A tryptophan on a loop of the target, an ATP-binding domain-containing protein from Pseudomonadota, marks one side of the site for this 64-residue minibinder. All structures and outcomes here are model-based predictions, untested by experiment.

Target: HGWKAWLQILQPLKTAACSDAQALAALNEFTRFQVLCAVRDGPWGVDSLNQRIAASLGLPGEGWYAGRPVMVTRNDYQLKLMNGDVGLCLNHIRGLRVAFPDGQGGMRWVLPARLDAVETVFAMTVHKSQGSEFDHVALVLPDRPVAVLTRELLYTGMTRAKEQLTLVVPQAQVLWQAVAVQVLRSGGLTEL

Starting binder: MSVEEFQELLRSLFGKRVNVIKVTVNGLELIFIIPKTDDEEIDRELHEKLLDIIAETLKEIEEQ

Computed backbone of the complex, before any changes:
């Protein structure tokens, strides 16, 4: 479980060109496990965890490399990429490319230089995970109370898991407060 | 990364030992990772409160 099987699939692809079928298999295996965070900043946030996870897997912390999973952060209609699309940087016969599923059983290979709105996606926010499900989710809470961490956010994050949920609670009080908080929304009204 | 490898990463981030609590609810395996305290009664109390919160959250899922 987790990314162990993915890393085994990835190992020969770090140094050799890969086919569409190999890229799709690697991406499918990667997406079986996902880390979700409530916040971006701090030691338990997306940015820190992406760096630490890459390091623990023996991967670079920055730049383009074979094995880097990325998520699109803004729609790009010219590249036919939507916010939330996940791809995997791999060796293509013409050099390093980022592979995204094309919706037809194959892959769309994009030059890294054409991708200016992506981020590494070992971890993502719960919000960015909406519309996706994973066999295994690790939901990582922050170590301090934050307004965004609510009962509704917990529900959203937990329901992304199909088979296994790992809940990481650095501070128990943060979880108690999150369960008690309600998000107040009404149609068309916002707080000034 | 396996659950075990992620647990090792978390121990590094916590800077101390952790409690790992596994339960199964409605066919879903739940794993809680919380820092150990120096007091076994406090750790037990946290475990019970975590189970209560998860049961309530899963109940809300079933009711939508």

The binder's first helix lies against that tryptophan, Trp44. Its second strand pairs with the target backbone from Glu163 to Val169, and its second helix meets the target's Tyr155, Met158 and Trp176. Each variant is compared with the parent, the best design so far, and every mutation is in the binder.

Say we engineer L10V/T57F into the binder. Gain, loss, or no real change in predicted binding?

Result: Gain. On the first helix, Val10 keeps the target's Val168 and adds Trp44. On the second, Phe57 adds the target's Tyr155 to the Met158 that threonine touched. Better nonpolar coverage at either spot could explain the gain, and both mutations carry forward.

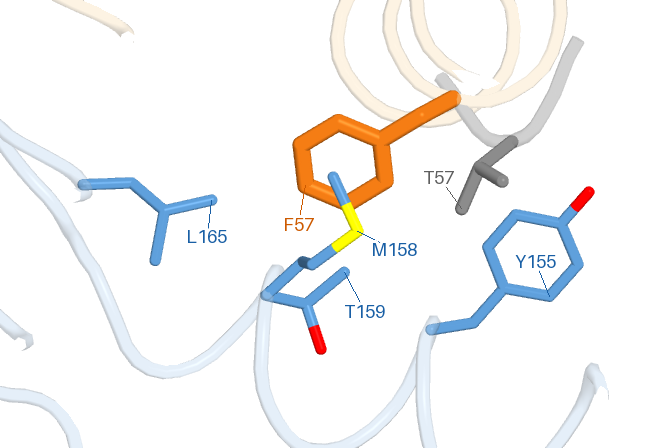
T57F near target Tyr155 and Met158, with the old side chain gray, the new one orange and target residues blue. Throughout, dashed lines are the polar contacts of just the one model drawn; the text goes by what most predictions agree on, which may be fewer bonds.

Would L13D/G27K/L28H/I33Y be preferred over the parent for engaging the target?

Result: No, the parent is predicted to bind far better, and the variant cannot be placed reliably. Leu13 normally rests on the target's Trp44 and Arg52, and Ile33 on its Thr166 and Val168. Charge at the first spot or bulk at the second may disrupt packing, though the changes beside target Glu163 could also contribute.

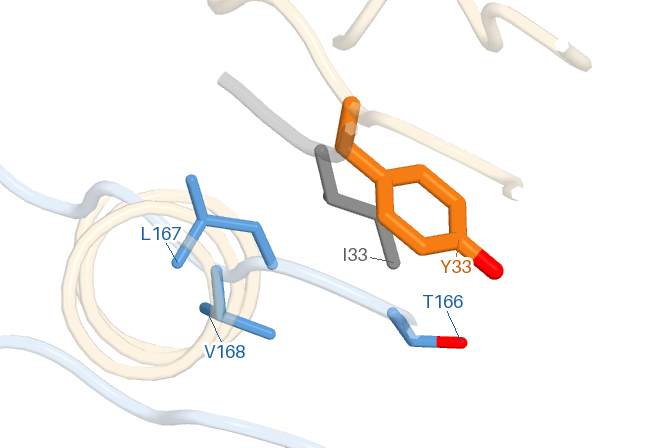
I33Y, overlaid on the parent's pose, near target Thr166, Leu167 and Val168.

With V10T/F14Y/E29F/K49V, does the binder become less sticky toward the target?

Result: Yes, less sticky in the prediction, so the parent stays. Thr10 and Tyr14 both lose the target's Val168, and Tyr14 also loses Val169, suggesting that hydroxyls suit this nonpolar patch poorly. Phe29 and Val49 keep their predecessors' contacts.

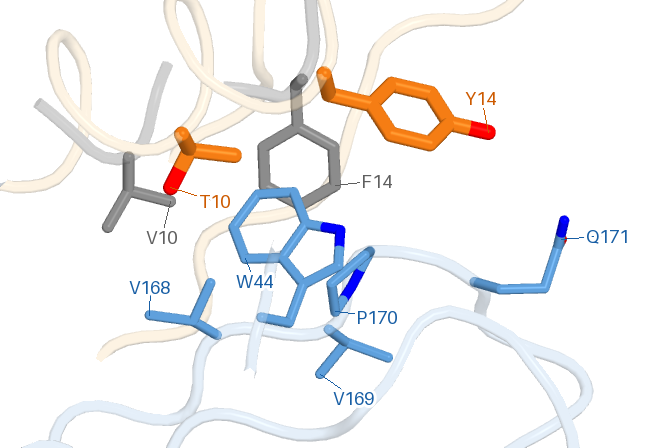
F14Y and V10T near target Trp44, Val168 and Pro170.

Does F32L/I33E/E60P make this a better binder?

Result: No, a far worse one by prediction, with no dependable pose. In the parent, Phe32 covers the target's Leu167 and Ile33 covers Val168. Glutamate would put charge against a nonpolar surface, while Pro60 could distort the binder's second helix. All three mutations are dropped.

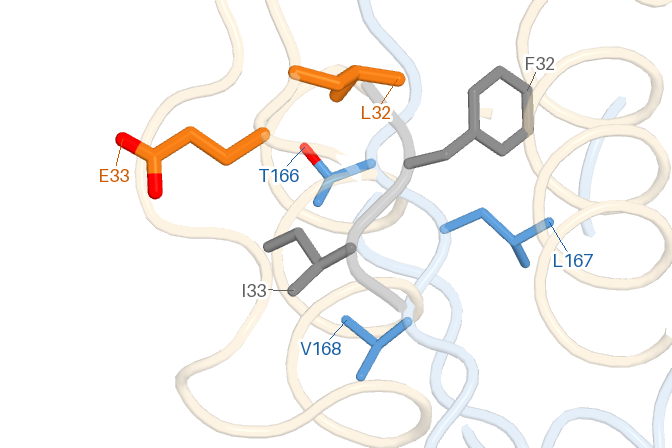
I33E and F32L, overlaid on the parent's pose, near target Thr166, Leu167 and Val168.

Say we introduce K22Q. Is binding expected to rise, fall, or hold steady?

Result: No real change. Position 22, on the binder's first strand, makes no lasting target contact as lysine or glutamine. The parent is kept.

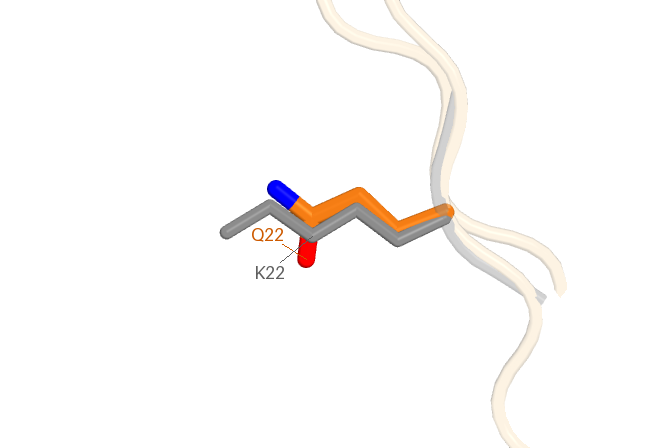
K22Q, with no target residue close enough to draw.

Would S2L be preferred over the parent?

Result: No; neither is predicted to bind better, so Ser2 stays. Serine only grazes the target's His1 and Lys4, and leucine its Trp3 and Lys4. The binder's Phe6 gains packing while its Met1 loses a backbone hydrogen bond to target Trp3, shifts that may cancel.

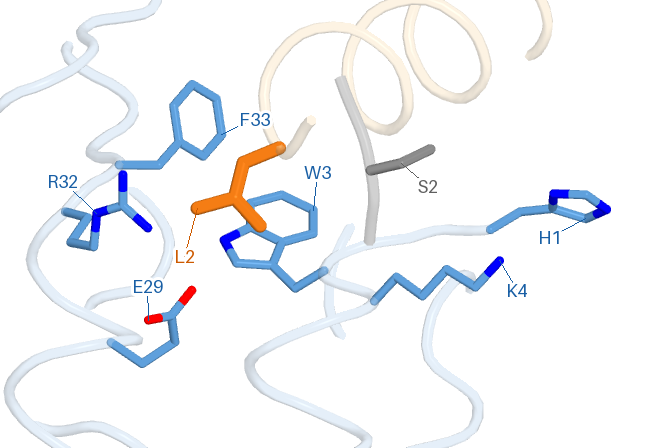
S2L near target His1, Trp3 and Lys4.

With I31V/K49R/F57L, is the binder expected to become less sticky?

Result: No, it becomes stickier in the model. Val31 gives up the target's Gln164 but keeps Thr166 and the backbone bonds to Leu165 and Leu167. Arg49 still lies on target Trp176, and Leu57 on Tyr155 and Met158. The binder's Glu60 gains a hydrogen bond to Tyr155, which may help, as may arginine's flat charged group beside an aromatic ring. All three mutations join the parent.

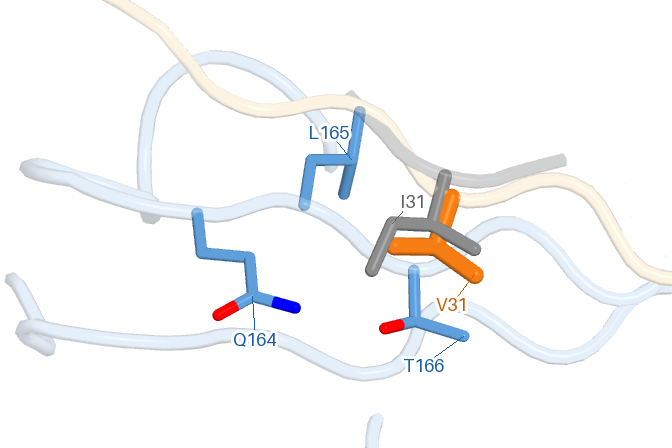
I31V near target Gln164, Leu165 and Thr166.

Does V3A/F6R/L13V improve the binder?

Result: No, predicted binding is far worse, and no convincing complex emerges. These first-helix positions normally cover the target's His1 and His136 (Val3), Val35 and Ala138 (Phe6), and Trp44 and Arg52 (Leu13). Shortening two side chains and charging the third probably undermines that face. The parent stands.

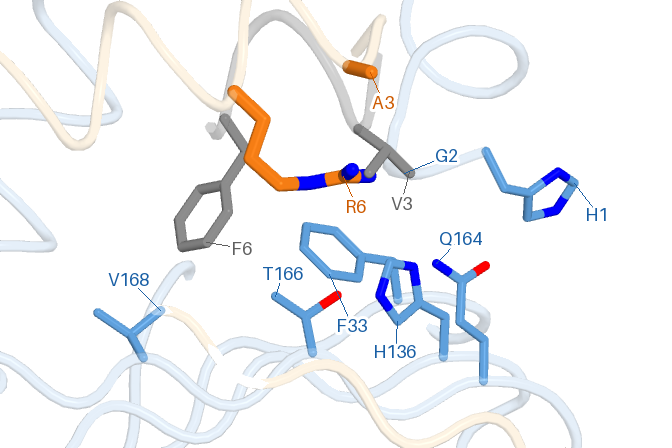
F6R and V3A, overlaid on the parent's pose, near target His1, Phe33 and His136.

Say we build in V31A/I34M/R49K/E60K. Gain, loss, or no real change?

Result: A large predicted loss, so none is kept. Ala31 preserves the strand pairing but no longer reaches the target's Thr166. Lys60 forfeits the salt bridge to target Arg151 and the hydrogen bond to Tyr155. These losses plausibly matter, since Met34 retains target Val169 and adds Ala172, and Lys49 still touches Trp176.

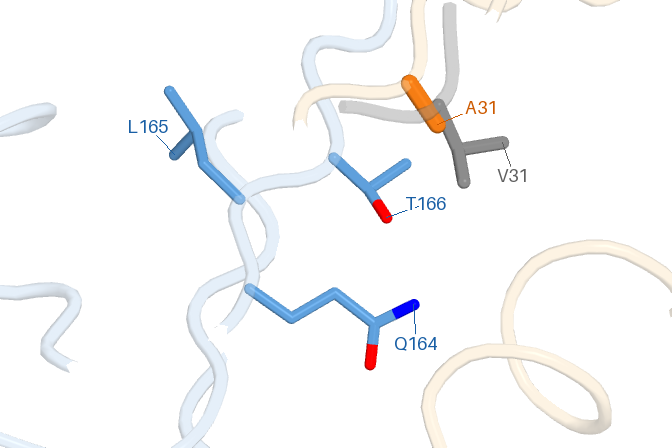
V31A near target Gln164, Leu165 and Thr166.

Would L9M/V31Y/I33M/E60Y engage the target better than the parent?

Result: No, the parent is strongly favored in the prediction, and the variant's placement is uncertain. Val31 and Ile33 are branched, strand-favoring residues against the target's Thr166, where longer replacements may not fit. Tyr60 also removes the charge that pairs with target Arg151, and Met9 alters a position resting on target Arg52 and Ile53.

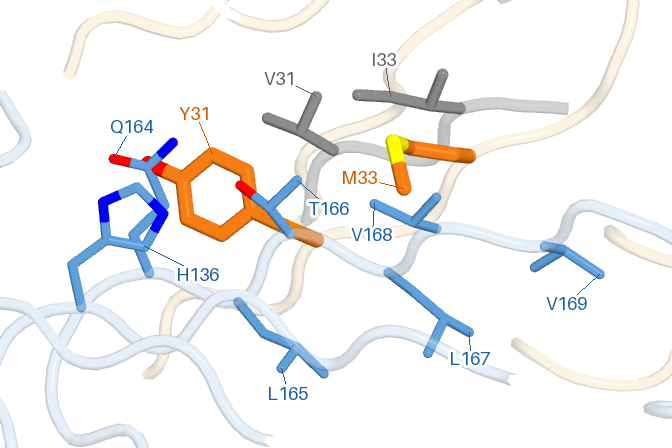
I33M and V31Y, overlaid on the parent's pose, near target Gln164, Thr166 and Val168.

Does E29P leave the binder less sticky?

Result: No, it is predicted to be stickier, and Pro29 carries forward. Proline has no backbone NH, and this strand position loses its hydrogen bond to the target's Glu163 and its packing on Gln164, while keeping the bond to Leu165. Elsewhere, the binder's Leu28 shifts onto target Leu165, Ile54 reaches Leu167 and Leu57 reaches Val179. Proline may stiffen the strand in a shape that seats these residues better.

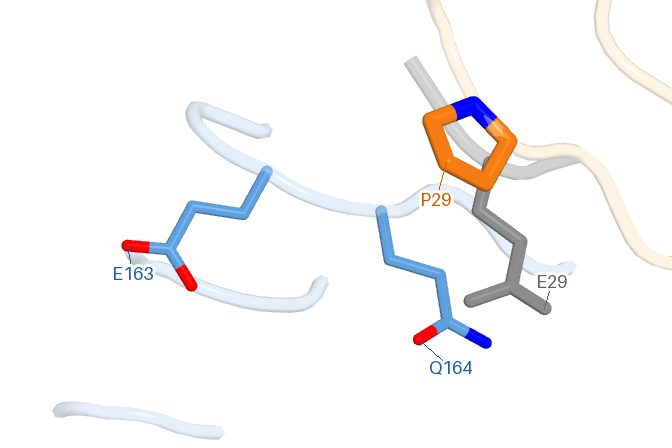
E29P near target Glu163 and Gln164.

Does K22Q/R49K/L57F make this a better binder?

Result: No, a worse one by prediction, and the parent remains. Phe57 picks up the target's Leu154 and Tyr155 but loses Val179. Lys49 stays on target Trp176, while the binder's Leu50 slips off it and Ile54 leaves Met158. K22Q was neutral earlier, which points toward the second-helix mutations without separating them.

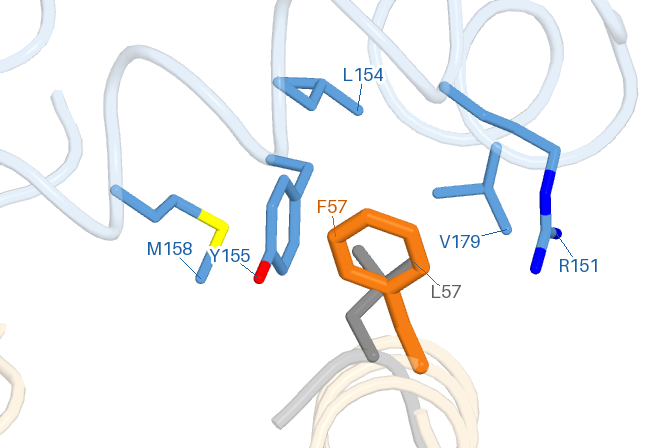
L57F near target Leu154, Tyr155, Met158 and Val179.

Say we engineer M1F/F14H/R49Y/L57R into the binder. Which way does predicted binding move?

Result: Sharply down, so all four are discarded. Arg57 abandons the target's Met158 and Val179 and sits near Arg151, where like charges probably repel. His14 keeps only target Pro170, losing Trp44, Val168 and Val169. Phe1 lacks methionine's backbone bonds to target Trp3 and Lys4, while Tyr49 stays on Trp176.

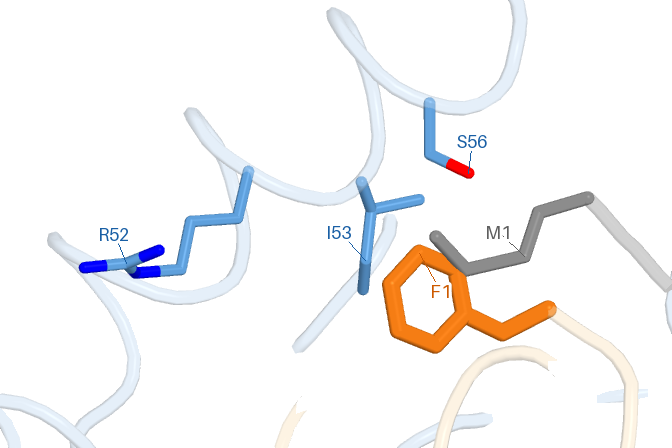
M1F near target Arg52, Ile53 and Ser56, with the parent overlaid on the variant's pose.

Would L30V/L46I/H47Y/L57F be preferred over the parent?

Result: Yes, it is predicted to bind better, and all four carry forward. This time Phe57 adds the target's Leu154 and Tyr155 while holding Arg151, Met158 and Val179. Val30 keeps target Leu165, Ile46 keeps Trp176 but loses Ala172, and position 47 has no steady contact either way. Since L57F also appears in a losing variant, any benefit seems to depend on its surroundings, perhaps including the binder's Arg49.

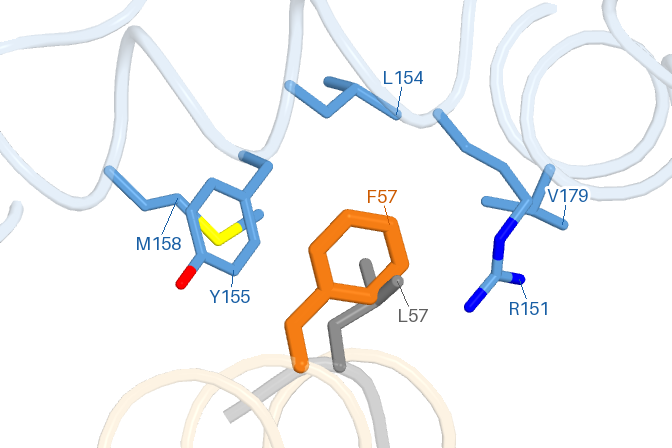
L57F near target Arg151, Tyr155, Met158 and Val179.

With L13A/F14Y/I53Y/Q64D, does the binder become less sticky?

Result: Yes, much less sticky in the prediction, so the parent is retained. Ala13 loses the target's Trp44 and only brushes Arg52. Tyr14 holds Trp44 but loses Val168, Val169 and Pro170. Tyr53 keeps target Trp176 and Val179, whereas Asp64 drops the hydrogen bond to Tyr155. Thinner packing along the first helix is a likely contributor.

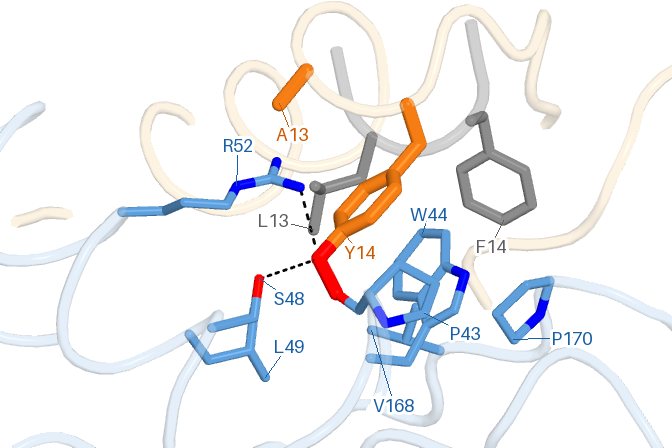
F14Y and L13A near target Trp44, Arg52, Val168 and Pro170.

The best design overall carries L10V/E29P/L30V/I31V/L46I/H47Y/K49R/T57F. It is predicted to bind far better than the start, with a confidently modelled interface.

Final binder: MSVEEFQELVRSLFGKRVNVIKVTVNGLPVVFIIPKTDDEEIDREIYERLLDIIAEFLKEIEEQ

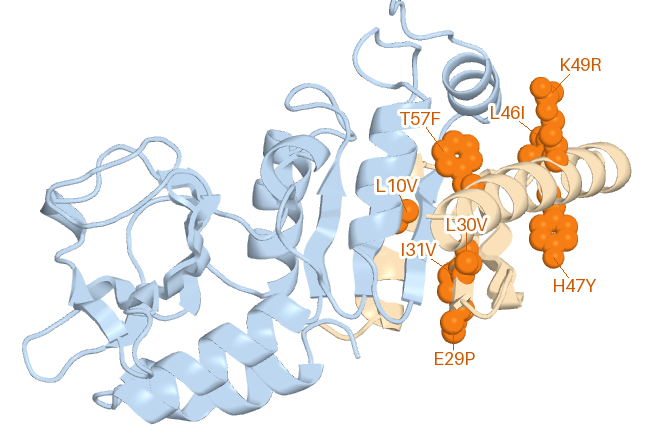
The final complex, with the target pale blue, the binder pale orange and side chains changed from the start as orange spheres.

The predictions favor a binder that pairs a strand with the target's Leu165, Leu167 and Val169 and packs a helix on either side. Because most mutations come in groups, individual preferences are inferences. The binder's strand suits compact, branched side chains, Val31 and Ile33, over target Thr166 and Val168. Pro29 is the one gain traced to a single mutation.

The first helix favors nonpolar residues: Phe6 against the target's Phe33, Val35 and Ala138, and Val10, Leu13 and Phe14 around its Trp44. The second favors Ile46, Arg49, Leu50 and Ile53 around target Trp176, leucine or phenylalanine at 57 against Met158, and Glu60 opposite Arg151.

On the binder, the predictions advise against charge at 6, 13 or 33, small residues at 13, polar groups at 10 or 14, and either alanine or a bulky ring at 31. They also disfavor positive charge at 57 or 60, close to the target's Arg151.